# Side-chain replacements in a nanobody against a HEPN domain protein

The target is a HEPN domain-containing protein from unclassified Roseateles, possibly one domain of it: MSVSSRNLFTLARSLSTSTDEATLRAAISRAYYAAYHRCLDWERQLPRRGSDTGVHGVHACLISRLESPHRHCSPLQAQRSKAIGKQLREQRDRRTFADYSIHGHLPRQFVSAQLTSTADLLKQCDQSNGSPRSGKRRTR

The starting binder is a nanobody of 116 residues: EVKLVESGGGLVQPGGSLRLSCAASGSISDFLQAGWYRQTPGKQRDLVADIDNKGKTSYGDSVKGRFTISRDNTKNTVYLQMNSLKPEDTAVYYCYGFDEKVRIYWGQGTQVTVSS

The predicted pose of the binder on its target:
């Protein structure tokens, strides 16, 4: 059995109850990975991948593709793809700050904001949007 | 939507002073925290100072007692007063902040060089 995005998010919430800052930074990282992998799965439902031309790194490439949806996407798919990409970018930036700021103080708001943002993104990815087939296609 | 722009960097002799400014294109009164990091080539960014929305400040150990951070919400600006500058303070100084939704904003950086 593989680890699902929900399993990663459950882990992140478990870690978030700690008083240890290193553990709280790990919670942010696990929540971000839950969002990242869910977005990868969501992207597979599009008719074509968006553009990551000139972009390096798997995280940056996914964000670029979501923010630059392919012409074959419906207007609703394109709109949702851009919105999801923007949210993932904000979460990636927060995670990067937490990783690079090991000598600084990490405000408690980072953990709660990340968990809330990830939960919202997972919920958005779970909403029906006219995917080609589980009995439906695009938005109705 | 918010942009941060640093100014006030430059070349200064050891023992001198500089004042960095970080101007926001939006209101910084919505920021939970703002501050400064610095980066020397080939090294990680290090905390210099930050200030939260209640006025509580934090400083990196190497600058404590020499640097003072402040914010002026009416001017949408965060200031870093740097006194008793040393050659090891030479770095690119980056302003940062985050709002109530913990969205992170960074400036482009301003060079500070302390050399005789």
């Amino acid at each position: 059995m593989s680890v699902s995005s929900r399993n990663l998010f459950t882990l992140a919430r478990s870690l978030s109850t700690s008083t240890d800052e290193a553990t709280l930074r790990a919670a942010i990282s696990r929540a971000y990975y839950a969002a990242y992998h869910r977005c990868l799965d969501w992207e597979r439902q599009l008719p074509r991948r968006g553009s990551d031309t000139g972009v390096h790194g798997v995280h940056a490439c996914l964000i670029s593709r979501l923010e630059s949806p392919h012409r074959h996407c419906s207007p609703l798919q394109a709109q949702r793809s851009k919105a999801i990409g923007k949210q993932l970018r904000e979460q990636r930036d927060r995670r990067t700050f937490a990783d690079y700021s090991i000598h600084g103080h990490l405000p408690r708001q980072f953990v709660s904001a990340q968990l809330t943002s990830t939960a919202d993104l997972l919920k958005q990815c779970d909403q029906s949007n006219g995917s080609p087939r589980s009995g439906k296609r695009r938005t109705r | 939507e918010v942009k941060l722009v640093e100014s006030g960097g430059g070349l200064v002799q050891p023992g001198g002073s500089l004042r960095l400014s970080c101007a926001a294109s939006g209101s910084i009164s919505d920021f939970l925290q703002a501050g400064w990091y610095r980066q020397t080539p080939g090294k990680q960014r290090d905390l210099v100072a930050d200030i939260d929305n209640k006025g509580k400040t934090s400083y990196g150990d190497s600058v404590k007692g020499r640097f003072t951070i402040s914010r002026d919400n009416t001017k949408n600006t965060v200031y870093l007063q740097m006194n008793s500058l040393k050659p090891e303070d030479t770095a690119v100084y980056y302003c940062y902040g985050f709002d109530e939704k913990v969205r992170i904003y960074w400036g482009q950086g301003t060079q500070v060089t302390v050399s005789s």

The site on the target combines a helical stretch from Lys86 to Tyr100, a loop from Ser101 to Pro107, and helical residues Gln109, Phe110 and Ala113. The nanobody meets it mainly through CDR3 and nearby framework residues. Numbering is sequential along each chain and follows no antibody scheme.

All structures and binding effects here, however plausible, are predictions rather than measurements. Each variant is compared with the parent sequence, meaning the best design so far.

## CDR3 and the helical face

The first replacement, Y96K, gives a predicted loss. The binder's Tyr96, at the base of CDR3, packs against the target's Phe97, whereas the lysine variant has no reliable docked position. A flexible, charged chain is probably a poor substitute for a ring beside this hydrophobic residue.

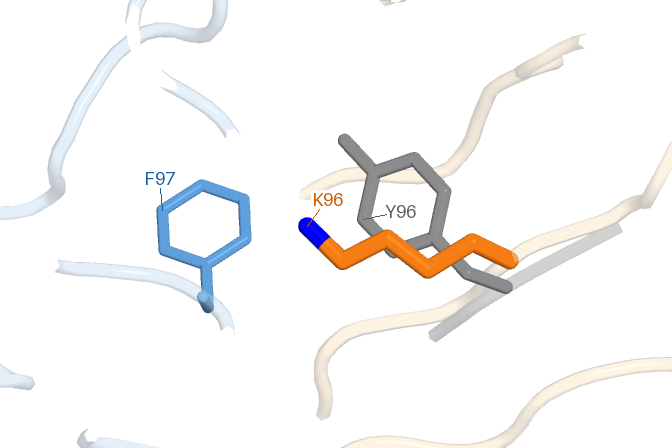
Y96K beside the target's Phe97, with the old side chain in gray, the new one in orange and target residues in blue. Here and below, any dashes link polar atoms that lie close in one sampled model; the text counts only contacts that most of the models share.

With R103Y, predicted affinity falls. The binder's Arg103 lies against the target's Glu90 but also near the like-charged Lys86. Tyrosine removes that possible repulsion, yet the complex cannot be modelled with confidence. A positive charge near Glu90 may be worth more than the repulsion costs.

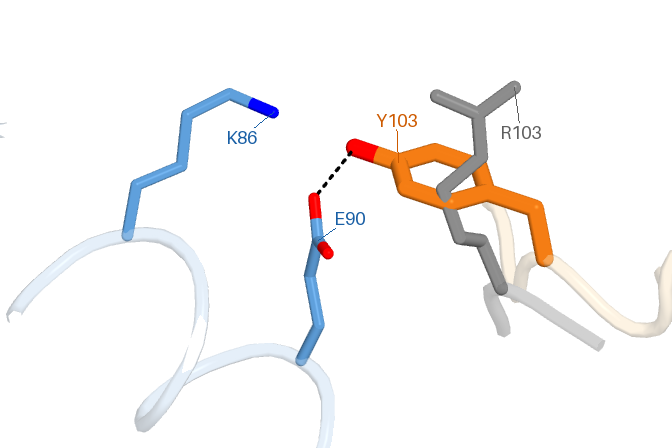
R103Y with the target's Lys86 and Glu90.

Combining Y96F and F98K produces a variant that ranks lower. In the parent, Tyr96 touches the target's Phe97, and Phe98 rests on the target's Pro107 and Phe110. The variant's placement is uncertain. Putting a charge against a nonpolar patch seems more disruptive than removing a hydroxyl, but the two effects cannot be separated.

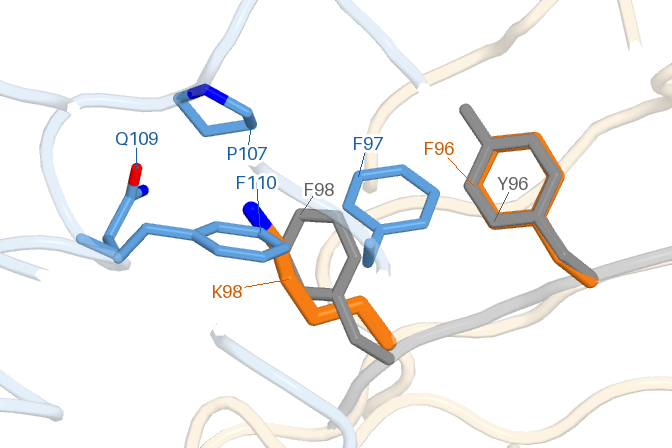
F98K and Y96F laid onto the parent's pose, with the target's Phe97, Pro107, Gln109 and Phe110.

F98L leaves predicted affinity about the same. Leucine packs on the target's Pro107 and Phe110 just as phenylalanine does, so an aromatic ring is not essential for these contacts. The parent keeps Phe98.

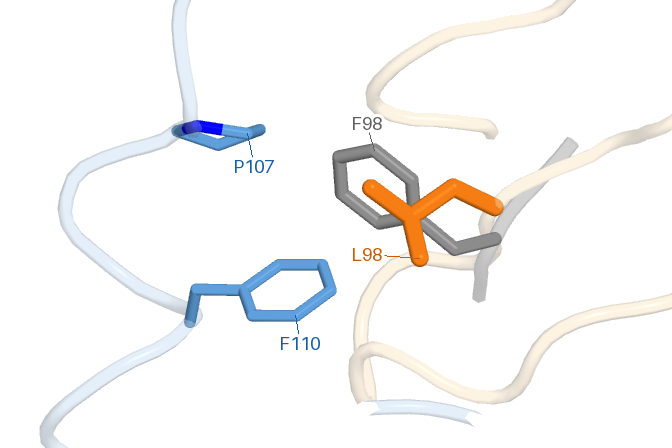
F98L with the target's Pro107 and Phe110.

For I104H, the predicted effect is negative. The binder's Ile104 sits against the target's Phe97 and Phe110, and with histidine no dependable binding arrangement emerges. These two rings likely suit an aliphatic neighbor better than a polar one.

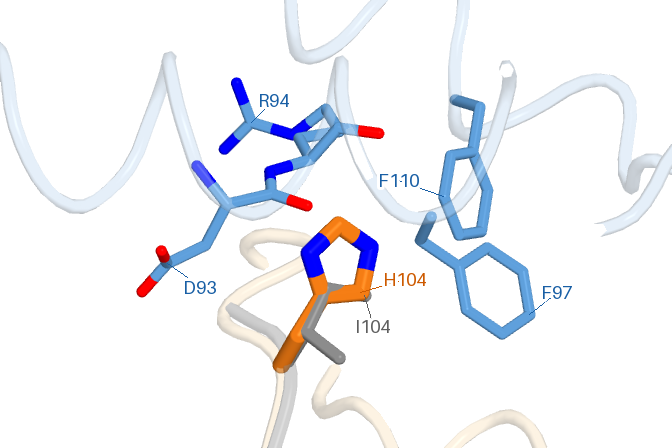
I104H laid onto the parent's pose, with the target's Asp93, Arg94, Phe97 and Phe110.

The pair Y96V and R103F is less likely to bind, by the model. It removes both the ring that meets the target's Phe97 and the positive charge beside Glu90, and the docking becomes unclear. Either replacement could be responsible.

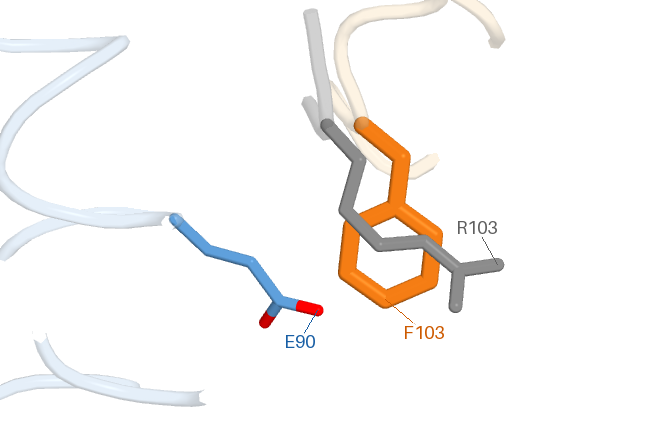
R103F with the target's Glu90.

Q33T together with F98K brings a predicted loss. The binder's Gln33, in CDR1, only grazes the target's Pro107, while Phe98 covers both Pro107 and Phe110. The model cannot place this variant securely. Lysine at 98 is the natural suspect, appearing now in two lower-ranked variants, although it is never tested alone.

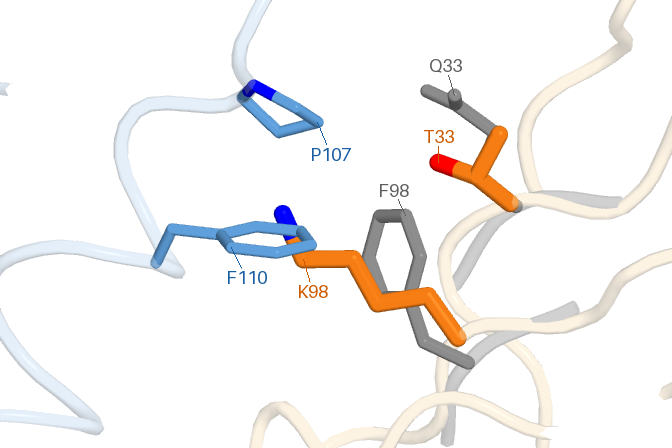
F98K and Q33T laid onto the parent's pose, with the target's Pro107 and Phe110.

## The surface between Asp93 and Phe110

Predicted affinity rises with V102Y. The binder's Val102 packs on the target's Arg94, Gln109, Phe110 and Ala113, and its backbone hydrogen-bonds to Arg94. Tyrosine keeps that bond and the contacts with Gln109 and Phe110, trading the packing on Arg94 and Ala113 for Pro107. The binder's Trp106 also gains contact with the target's Asp93. Aromatic rings often sit well against proline, which may explain the gain. Tyr102 enters the parent sequence.

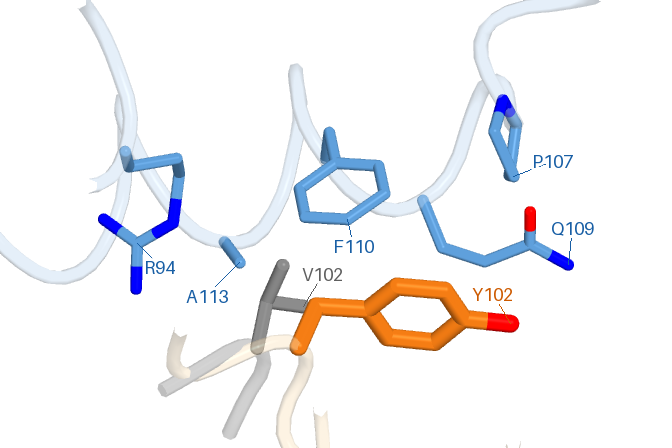
V102Y with the target's Arg94, Pro107, Gln109, Phe110 and Ala113.

The variant carrying I104L and Y105R ranks higher. In the current parent, Ile104 touches the target's Asp93, Arg94, Phe97 and Phe110, and leucine retains all but Arg94. Tyr105 has no consistent target contact, whereas arginine just reaches the target's Glu90 and Asp93, whose charges it could complement.

In the framework, the binder's Arg45 gains a backbone-to-backbone hydrogen bond with the target's Tyr100, while the binder's Tyr37 loses its packing on that residue. Neither replacement can be credited alone, and both are carried forward.

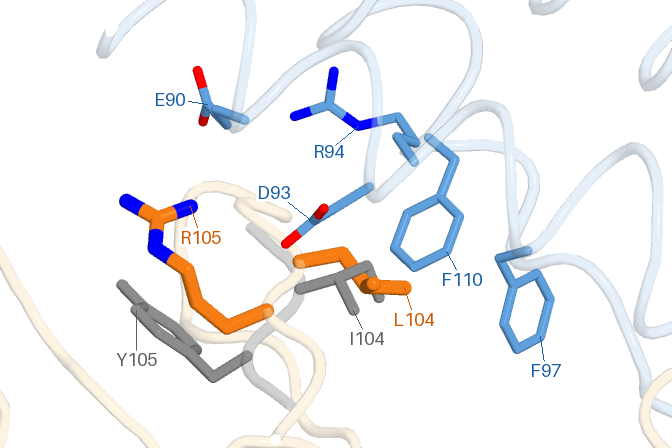
I104L and Y105R with the target's Glu90, Asp93, Arg94, Phe97 and Phe110.

Y102W with L104N causes a large predicted loss. In the parent, Tyr102 packs on the target's Pro107, Gln109 and Phe110 and now also hydrogen-bonds to Gln109, while Leu104 lies against Asp93, Phe97 and Phe110. The variant finds no convincing fit. Tryptophan may be too bulky, asparagine too polar, or both.

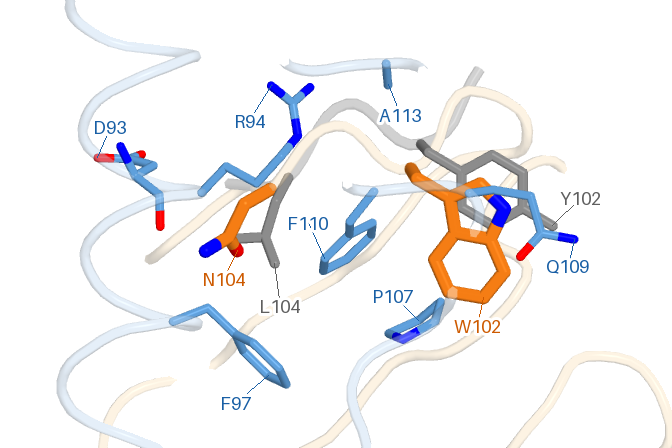
Y102W and L104N laid onto the parent's pose, with the target's Asp93, Arg94, Phe97, Pro107, Gln109, Phe110 and Ala113.

## The base of CDR3

Under Y96P, predicted affinity falls sharply. The binder's Tyr96 no longer touches the target consistently in this parent, so lost contacts do not explain the result, or why the variant's docking is unresolved. Proline lacks a backbone NH and restricts the chain, so it may distort the strand leading into CDR3.

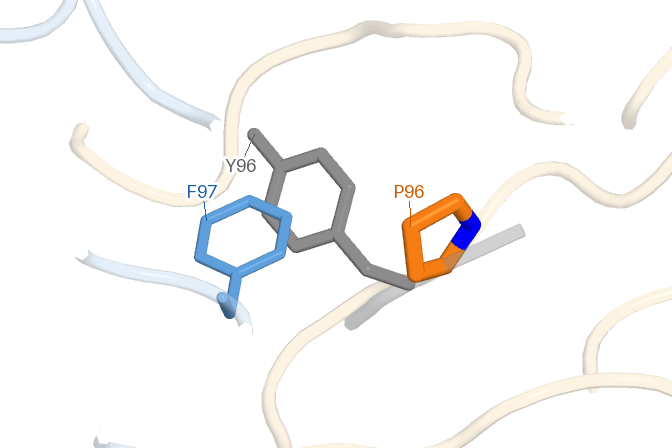
Y96P with the target's Phe97.

F98Y yields a predicted gain. Tyrosine preserves phenylalanine's packing on the target's Pro107 and Phe110, and elsewhere the binder's Glu1 forms a salt bridge with the target's Lys86. The local contacts do not reveal what the hydroxyl adds, though a small shift of the whole binder is possible. Tyr98 joins the parent sequence.

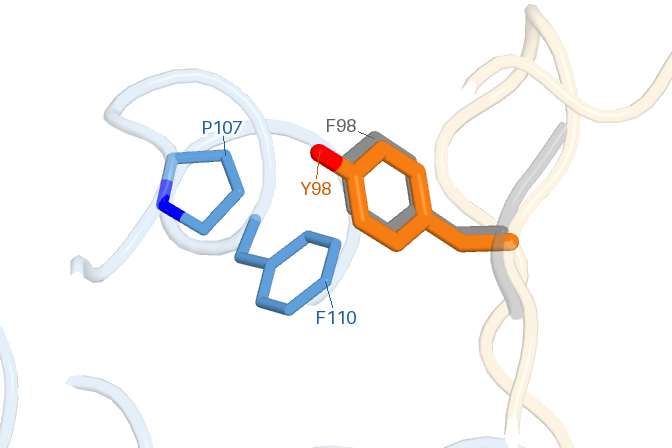
F98Y with the target's Pro107 and Phe110.

The predicted effect of Y98M is strongly negative. Methionine keeps the target's Phe110 but exchanges Pro107 for Phe97. The binder's Tyr96 picks up the target's Phe97, and its Tyr102 picks up Ala113, but several framework contacts disappear: Gln44 packing on the target's Ile102, the backbone bond from Arg45 to the target's Tyr100, and that from Trp106 to Asp93.

Because leucine is tolerated here in an earlier parent, the missing ring alone is an incomplete explanation. Leucine stays on Pro107 and methionine does not, suggesting that this contact helps orient the binder.

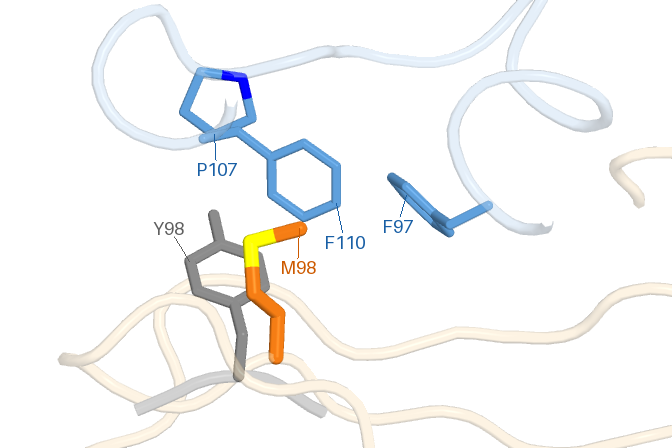
Y98M with the target's Phe97, Pro107 and Phe110.

## Around Pro107, Gln109 and Glu90

Y102R ranks far lower. The parent's tyrosine offers a flat face to the target's Pro107 and Phe110 along with a hydrogen bond to Gln109. Arginine can also form hydrogen bonds, but this variant has no trustworthy modelled position. Its charge and flexibility probably suit the patch poorly.

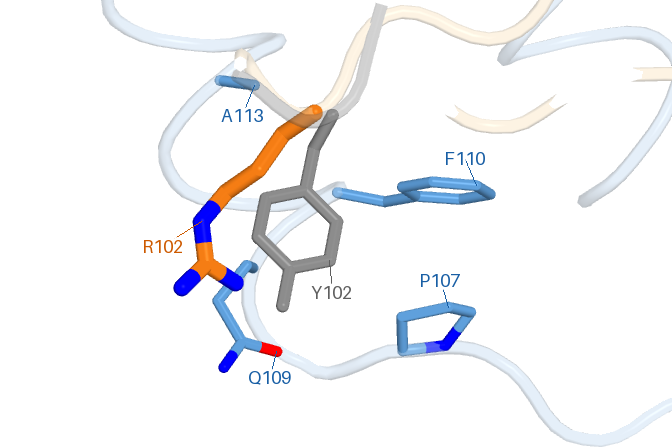
Y102R laid onto the parent's pose, with the target's Pro107, Gln109, Phe110 and Ala113.

With Y98F and R103Y together, the binder is much less likely to bind, by the model. Residue 98 still packs on the target's Pro107 and Phe110, and residue 103 on Glu90, but the binder's Trp106 loses its backbone hydrogen bond to Asp93. The pair reverses an earlier predicted gain and repeats an earlier predicted loss, so both may contribute. Touching the same residues evidently does not guarantee the same ranking.

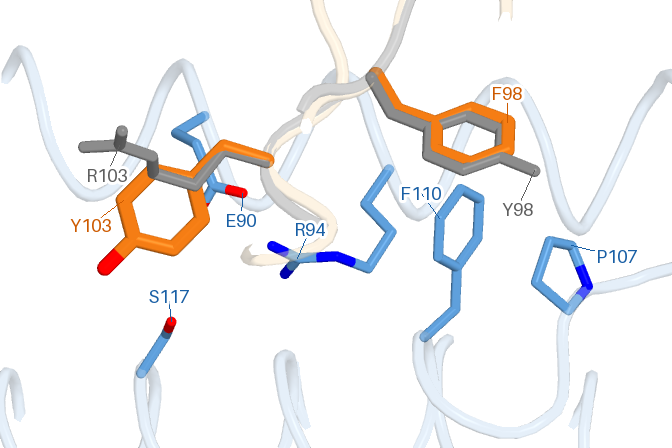
Y98F and R103Y with the target's Glu90, Arg94, Pro107, Phe110 and Ser117.

Y102E results in a large predicted loss. Glutamate removes the ring that covers the target's Pro107, Gln109 and Phe110, and the model settles on no clear complex. Since arginine fares similarly, this patch appears to disfavor charge of either sign.

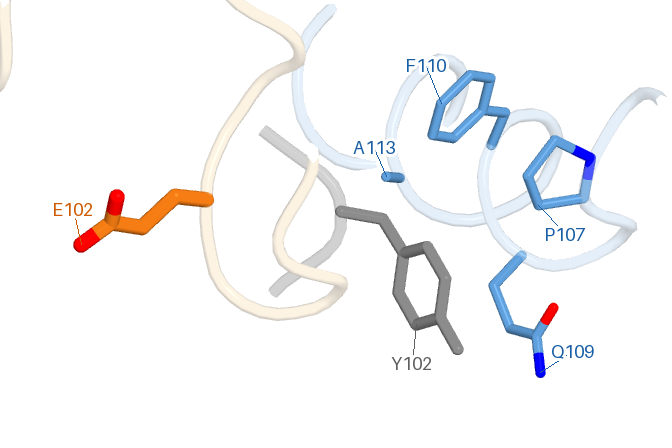
Y102E laid onto the parent's pose, with the target's Pro107, Gln109, Phe110 and Ala113.

## The whole interface

The best design carries F98Y, V102Y, I104L and Y105R: EVKLVESGGGLVQPGGSLRLSCAASGSISDFLQAGWYRQTPGKQRDLVADIDNKGKTSYGDSVKGRFTISRDNTKNTVYLQMNSLKPEDTAVYYCYGYDEKYRLRWGQGTQVTVSS

It ranks far higher than the starting nanobody, although its predicted interface is only moderately confident.

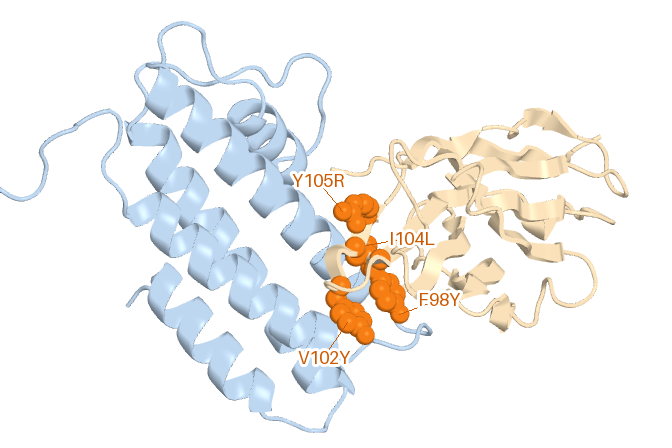
The final complex, with the target in pale blue, the binder in pale orange and side chains that differ from the start as orange spheres.

The predictions favor a binder that covers the target's Phe97, Pro107 and Phe110 with well-fitting, uncharged side chains. Tyrosine is preferred at binder positions 98 and 102, where both rings meet Pro107 and Phe110, and Tyr102 also hydrogen-bonds to Arg94 and Gln109. Position 104 suits a branched aliphatic residue. Beside the target's Glu90 and Asp93, the model favors keeping Arg103, while Arg105 is supported only in combination with Leu104.

The framework completes the modelled interface. The binder's Trp106 packs on the target's Asp93, Thr96 and Phe97 and hydrogen-bonds to Asp93. Its Tyr37 meets Phe97 and Ser101, while Gln44, Arg45 and Glu1 engage the target's Ile102, Tyr100 and Lys86, respectively.

The predictions argue against charge at binder position 102, methionine and probably lysine at 98, polar residues at 104, and aromatic replacements at 103. They also favor leaving Tyr96 in place, with lysine and especially proline to be avoided there.